The surface of the target that the binder covers is built mostly from loops, with a few helical residues and one strand residue at its edges. It mixes exposed aromatic and aliphatic side chains with several acidic ones and stretches of open backbone. The target is cytidine deaminase, an enzyme that converts cytidine to uridine.

Target sequence: MAIDLIRSAIEASQNAYVPYSHFPIGAAVKAKDGQIYQGCNIENASFGLTNCGERTAIFKAISEGQRDLEEIAIYGETQEPISPCGACRQVMAEFFEPTAQVTLAAKDGRTAKMTVGDLLPYSFLDLK

Its greasy features are F23, I25, F47 and I82, its acidic ones E43, E54, E77 and E80, and its loops include Y20 to F23 and E77 to C85. The binder is a nanobody, numbered sequentially along the chain shown.

Starting design: QVQLVEYGGGSVQAGGYLRLSCVASGSISSFYLMGWYRQAPGKERELVASIISDGSTYYADSVKGRFTISRDNAKNTVYLQMNSLKPEDTAVYYCAAAEHYHGENMYWGQGTQVTVSS

Backbone model:
Amino acid sequence: MAIDLIRSAIEASQNAYVPYSHFPIGAAVKAKDGQIYQGCNIENASFGLTNCGERTAIFKAISEGQRDLEEIAIYGETQEPISPCGACRQVMAEFFEPTAQVTLAAKDGRTAKMTVGDLLPYSFLDLK
Amino acid sequence: QVQLVEYGGGSVQAGGYLRLSCVASGSISSFYLMGWYRQAPGKERELVASIISDGSTYYADSVKGRFTISRDNAKNTVYLQMNSLKPEDTAVYYCAAAEHYHGENMYWGQGTQVTVSS
């Protein structure tokens, strides 16, 4: 299960548009219905317009009508598993349950597993 | 509020060496990505080398084996050791940094001239 989602994230990273960093990142989101949505880093000359792989995958799923996201894998072609920034963690908290599994993968098979709740233990969702 | 300042540019003979450094200061205390770009007269700015916070590096093919990028995260400083310099390395070298990989601003230095004479 998680191994298949990691491979999907690795596949997605091969499409990354990263001329400014040259560090591909890919992500794969699994919805409750079993569908998998891929995303990759898409950089821009105005770097603030860059969209990360995990947000690309999440937004693709949501824009295609999904509302029940179960699991996400994020792959970076890096020495250590990539750690999403606070903004990406907040986006994950919006669309995933706190218990949803997050797998962070680096090259050579290194992984870190956690939940969405582990990534953002103090979230804006608590304000509702 | 973020300022990047390059040091170490100058003129050298072909086959020589230079070491560039770039110090980041201001309101941001850490950067995911730091790198060096260069622009020769009449040419577009090109990526020379980059390094991310875990130490992973990238080098343009034209400089592999001759240039080494490194960083000191505690000092927000990135270095470029340039060995076996060639006249085609002549350019203005710019330091750049980005806080995150997901669409944060990229900050640029003013540039430092490197001139390699035959």

All structures and outcomes here are computed by a structure prediction model; no assay has measured any of them. The starting design had no reliably predicted placement on the target, so its contacts could not be read. It served as the first running best.

### Trial 1: D to N at position 54, Y to R at position 58

The variant with D to N at position 54 and Y to R at position 58 was predicted to lose affinity for the target. Both residues sit in CDR2. The first substitution removed a negative charge, and the second replaced an aromatic ring with a positive charge. Neither design was placed reliably, so contacts cannot explain the result. The starting design remained the running best.

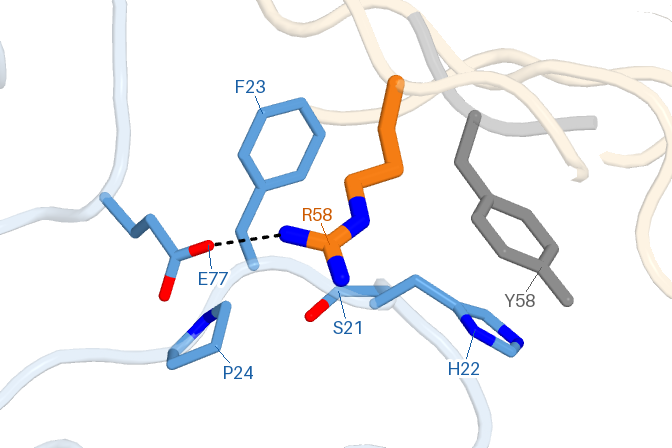
Y to R at position 58 near target residues H22, F23 and E77, with the old side chain in gray, the new one in orange and the target's residues in blue. Dashes in these pictures mark polar contacts in a single prediction; the discussion ignores those that don't recur across predictions.

### Trial 2: T to Q at position 57, Y to M at position 101

Consider T to Q at position 57 in CDR2 with Y to M at position 101 in CDR3, which was predicted to improve binding. A dependable pose now appeared. In it, M101 lay against the target's S21, F23 and I25, while Q57 only grazed F23. Methionine's flexible, nonpolar side chain plausibly suits this greasy patch, though the two substitutions were not separated. Both were carried forward.

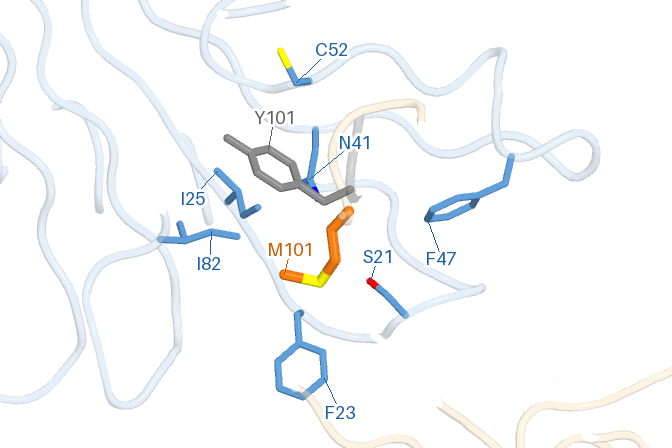
Y to M at position 101 beside target residues S21, F23 and I25.

### Trial 3: D to N at position 54, Y to N at position 58

The variant with D to N at position 54 and Y to N at position 58 presumably had far weaker binding than the running best, according to the model. Before the change, the side chain of D54 hydrogen-bonded to the backbone of the target's Q79 and E80, and Y58 packed against H22. The variant had no trustworthy pose. Loss of the aspartate's charge may have contributed, but the pair hides each share. The running best was unchanged.

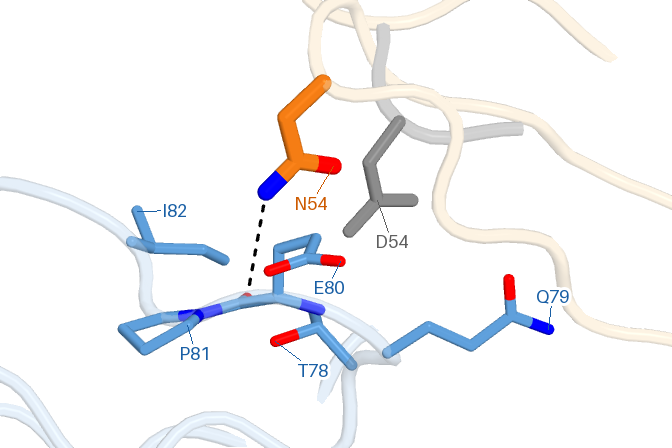
D to N at position 54 near target residues Q79 and E80.

### Trial 4: I to W at position 52, D to K at position 54

Relative to the running best, I to W at position 52 and D to K at position 54 made the predicted interaction with the target much weaker. In CDR2, I52 had packed on the target's F23 and T78, next to D54 with its hydrogen bonds to the backbone of Q79 and E80. No reliable placement survived. Tryptophan is much bulkier than isoleucine, and lysine reverses aspartate's charge; either could have been disruptive. Neither substitution was kept.

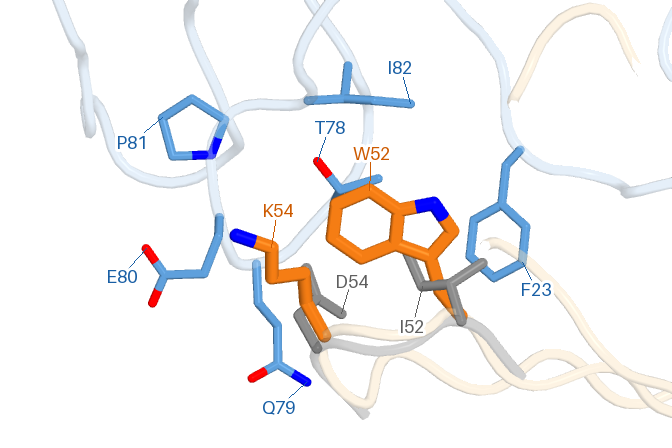
I to W at position 52 and D to K at position 54, laid onto the earlier design's pose near target residues F23, T78, Q79 and E80.

### Trial 5: Y to H at position 32, G to V at position 103

The variant with Y to H at position 32 and G to V at position 103 was predicted to lose affinity for the target. In CDR1, Y32 had packed on the target's I82. In CDR3, G103 had made only marginal contact with F47, G48, T50 and R55. The variant's pose was not dependable, so the contacts do not show which substitution mattered. The running best stood.

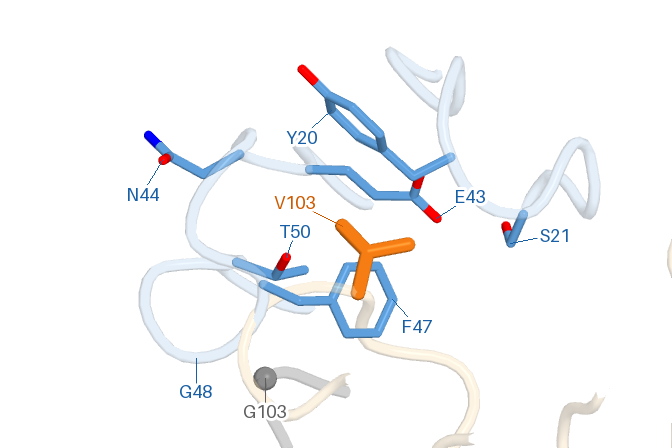
G to V at position 103, laid onto the earlier design's pose near target residues F47, G48 and T50.

### Trial 6: L to K at position 33

Consider L to K at position 33 in CDR1, which was predicted to worsen binding greatly. L33 had packed on the target's S21 and F23; with lysine, no reliable pose remained. This was a single substitution, so the loss belongs to it. The likely reason is that a charged side chain is poorly suited to a spot beside a phenylalanine. Leucine was retained.

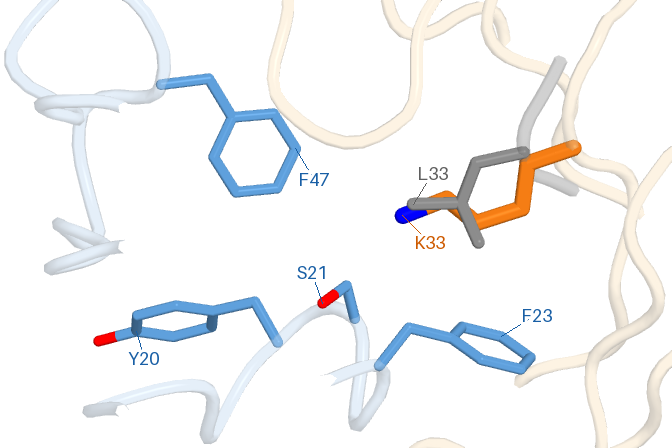
L to K at position 33 near target residues S21 and F23.

### Trial 7: G to F at position 103, M to H at position 106

The variant with G to F at position 103 and M to H at position 106 presumably had far stronger binding than the running best, as modelled. Both positions are in CDR3. Where G103 had barely met the target, F103 packed on Y20, S21, E43, F47 and T50. Position 106 packed on F47 before and after. The large aromatic ring probably supplied much of the new contact, although the pair was not split. Nearby, the side chain of S56 exchanged a hydrogen bond to the backbone of Q79 for one to its side chain. Both substitutions joined the running best.

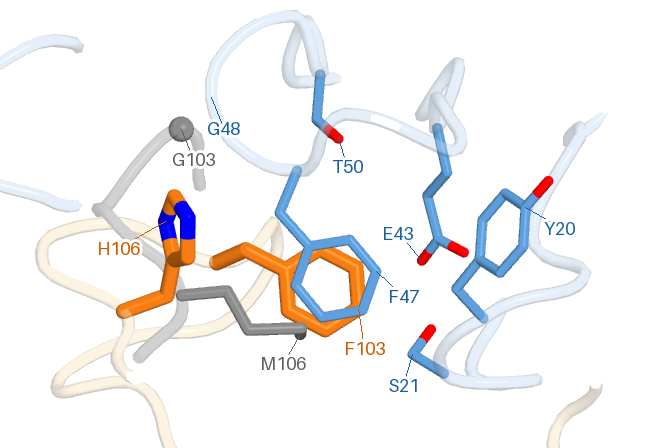
G to F at position 103 and M to H at position 106, with the old binder laid onto the new pose, near target residues Y20, S21, E43, F47 and T50.

### Trial 8: D to Q at position 54, H to F at position 102

Relative to the running best, D to Q at position 54 and H to F at position 102 made the predicted interaction with the target much weaker. D54 had held the backbone of the target's Q79 and E80 through its side chain, and H102, in CDR3, had packed on C52 and C85. The variant gave no trustworthy pose. Glutamine is polar but uncharged, which may have cost something at position 54; the share of position 102 is unknown. Both were dropped.

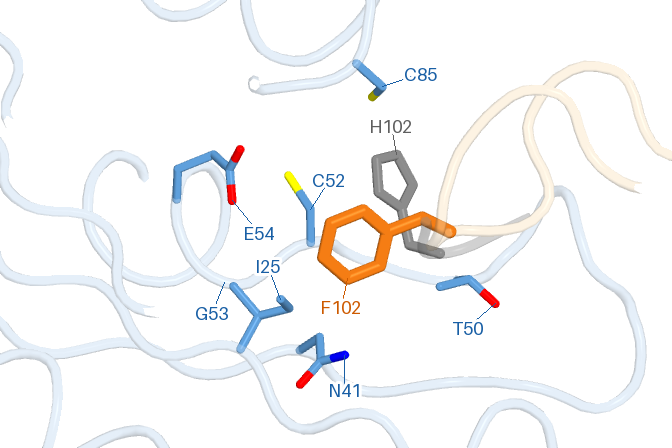
H to F at position 102 near target residues C52 and C85.

### Trial 9: S to V at position 56

The variant with S to V at position 56 was predicted to lose affinity for the target. In CDR2, S56 had packed on the target's F23 and hydrogen-bonded to the side chain of Q79. V56 still packed on F23 and also on Q79, but the hydrogen bond was gone, as was D54's packing on E80. Valine's side chain cannot hydrogen-bond, which probably explains the loss. Serine stayed.

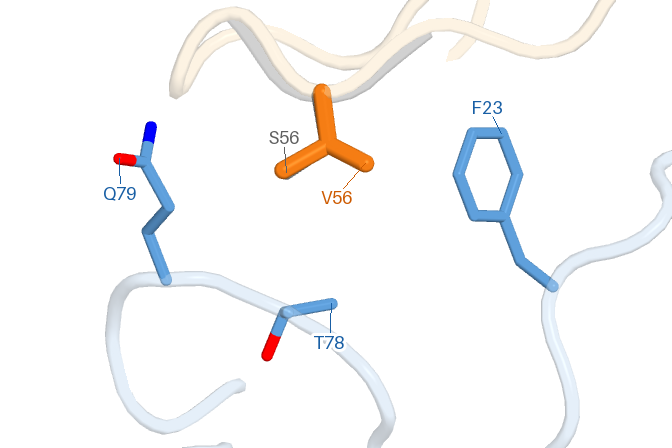
S to V at position 56 near target residues F23 and Q79.

### Trial 10: Y to D at position 58

Consider Y to D at position 58, which was predicted to leave binding about the same. Both the tyrosine and the aspartate packed on the target's H22. Elsewhere, framework residue L47 gained packing on H22, while L33 lost its packing on F23. The nearly even exchange of contacts fits the result. The substitution was not carried forward, so Y58 remained.

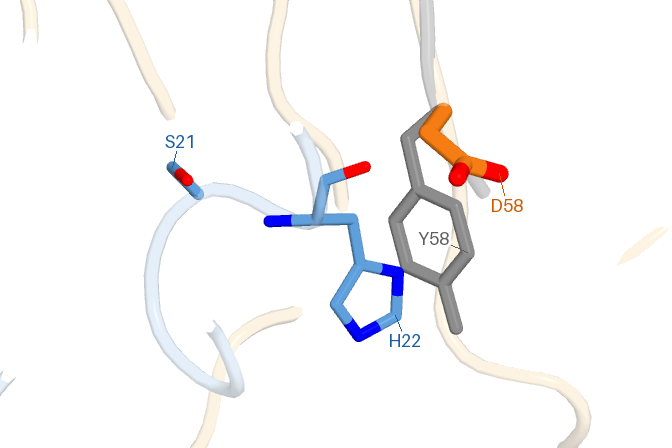
Y to D at position 58 near target residues S21 and H22.

### Trial 11: F to L at position 103, H to M at position 106

The variant with F to L at position 103 and H to M at position 106 presumably had far weaker binding than the running best, in the model's estimate. F103 had packed on the target's Y20, S21, E43, F47 and T50, and H106 on F47. The variant had no dependable pose. Leucine is smaller than phenylalanine and lacks its ring, a possible cause, but this pair alone cannot settle it. The running best was unchanged.

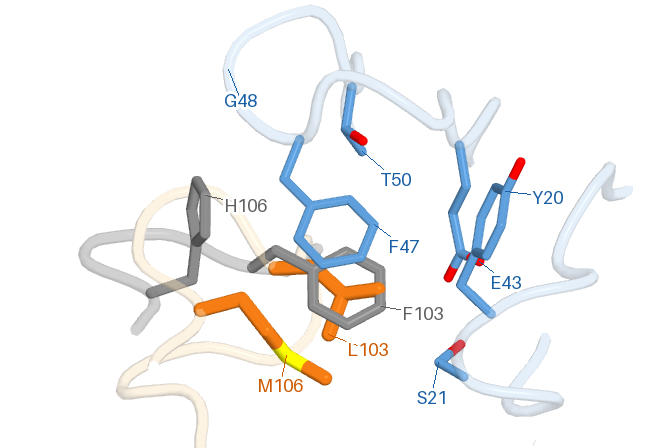
F to L at position 103 and H to M at position 106 near target residues Y20, S21, E43, F47 and T50.

### Trial 12: S to H at position 56, H to Y at position 100

Relative to the running best, S to H at position 56 and H to Y at position 100 made the predicted interaction with the target much weaker. S56 had packed on the target's F23 and hydrogen-bonded to Q79. In CDR3, the side chain of H100 had hydrogen-bonded to the backbone of S83 and packed on P84 and C85. Both new side chains are larger, which may have strained the fit, but without a reliable pose the cause stays open. Neither was kept.

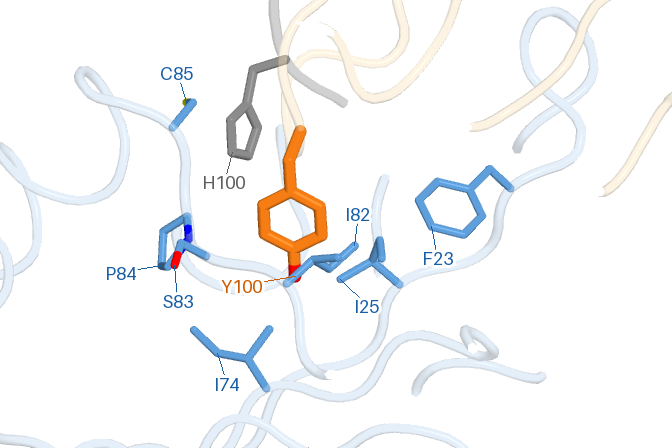
H to Y at position 100 near target residues S83, P84 and C85.

### Trial 13: A to M at position 96, H to E at position 102

The variant with A to M at position 96 and H to E at position 102 was predicted to gain affinity for the target. Both positions are in CDR3. A96 had only brushed F47, whereas the longer, nonpolar M96 packed on it. Position 102 moved from C52 and C85 to I25, N41, T50 and C52, though E102 also came close to the like-charged E54. The added packing probably outweighed that repulsion; the separate contributions are unknown. Both substitutions were carried forward.

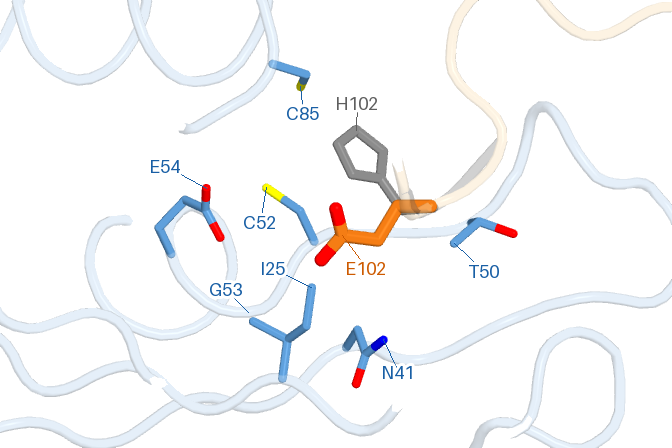
H to E at position 102 near target residues I25, N41, T50, C52 and E54.

### Trial 14: F to L at position 103

Consider F to L at position 103, which was predicted to worsen binding greatly. L103 kept its packing on the target's E43 and F47 but lost Y20, S21 and T50. E102 also lost N41 and T50, and L47 lost Y20. A new salt bridge between E104 and the target's R55 did not compensate. With this substitution tested alone, the smaller, non-aromatic side chain is the likely reason. Phenylalanine stayed.

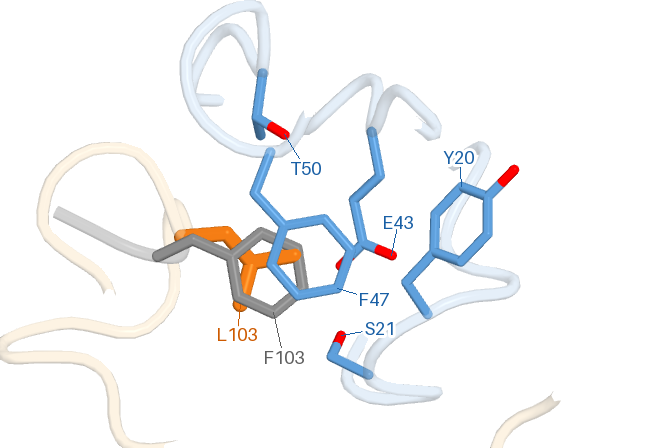
F to L at position 103 near target residues Y20, S21, E43, F47 and T50.

### Trial 15: M to Y at position 101, F to G at position 103

The variant with M to Y at position 101 and F to G at position 103 presumably had far weaker binding than the running best, by prediction. M101 had packed on the target's F23 and I25, and F103 on Y20, S21, E43, F47 and T50. No trustworthy pose remained. Glycine has no side chain to replace the phenylalanine's packing, a likely part of the loss; tyrosine's part is unresolved. Both were dropped.

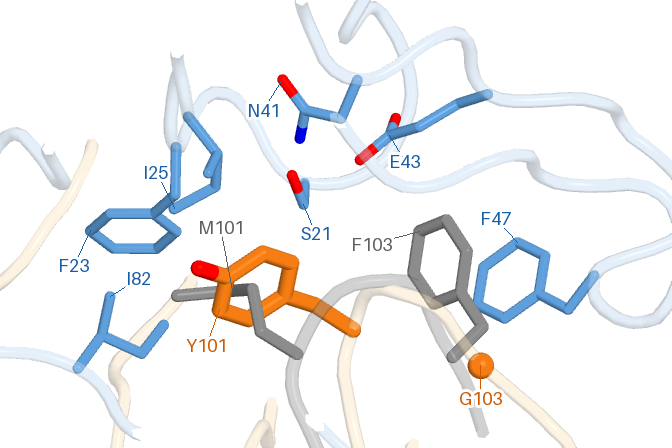
M to Y at position 101 and F to G at position 103 near target residues F23, I25 and F47.

### Trial 16: E to H at position 102, F to G at position 103

Relative to the running best, E to H at position 102 and F to G at position 103 made the predicted interaction with the target much weaker. E102 had packed on the target's I25, N41, T50 and C52, despite the nearby E54. The histidine removed that like charge, yet the variant had no reliable pose. Losing the phenylalanine's bulk probably hurt, but the effect of position 102 cannot be separated. The running best stood.

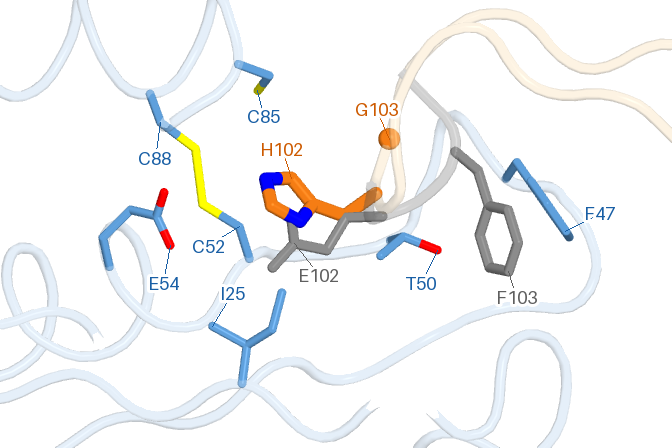
E to H at position 102 and F to G at position 103 near target residues I25, F47, T50, C52 and E54.

### Trial 17: Y to K at position 58

The variant with Y to K at position 58 was predicted to gain affinity for the target. K58 kept the packing on the target's H22, added F23 and formed a salt bridge with E77. The side chain of S56 gained a hydrogen bond to the backbone of Q79, and the backbone of Y59 gained one to H22. The attraction between lysine and the acidic E77 is the likely reason. This substitution was carried forward.

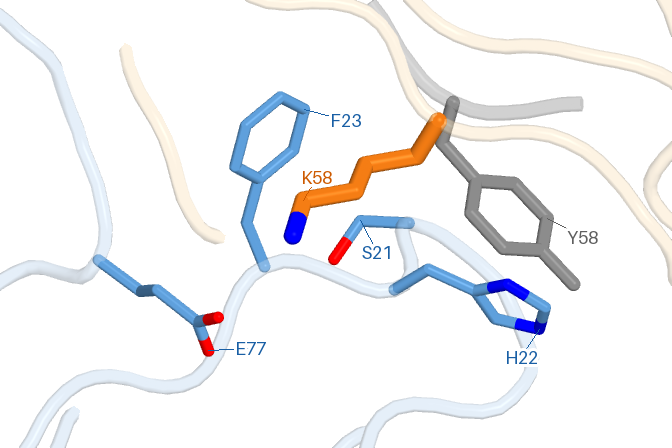
Y to K at position 58 near target residues H22, F23 and E77.

### Final design

The variant from the last trial was the overall best. It was predicted to bind far better than the starting design and had a confidently modelled interface. It differs from the start by Q57, K58, M96, M101, E102, F103 and H106.

Final design: QVQLVEYGGGSVQAGGYLRLSCVASGSISSFYLMGWYRQAPGKERELVASIISDGSQKYADSVKGRFTISRDNAKNTVYLQMNSLKPEDTAVYYCMAAEHMEFENHYWGQGTQVTVSS

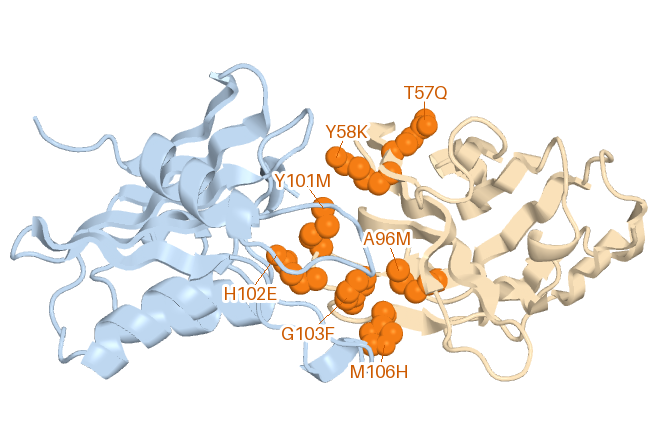
The whole final complex, with the target in pale blue, the binder in pale orange and the side chains that differ from the start as orange spheres.

### What this target wants from a binder

The predictions favor a large aromatic side chain at position 103, packed among the target's Y20, S21, E43, F47 and T50. Leucine fell far short there even when tested alone. Around it, M96, H106 and the framework residues Y37 and W108 also lean on F47. Position 33 favors a nonpolar side chain near F23, and lysine there should be avoided. M101 appears to suit the patch of F23, I25 and I82, though it was only ever changed alongside another residue.

The polar edge calls for matched partners. Position 56 favors a small side chain that can hydrogen-bond to Q79; valine lost that bond. Position 58 favors lysine, which can pair with E77. Aspartate there was merely neutral, and the failures of arginine and asparagine came in pairs with changes at position 54. D54 is best left alone: asparagine, lysine and glutamine all accompanied losses, though never as single substitutions. H100, which reaches the backbone of S83 and C85, also seems worth keeping, with the same caution.

Position 102 is less settled. Glutamate arrived with a predicted gain but sits near the like-charged E54, so its own value remains uncertain.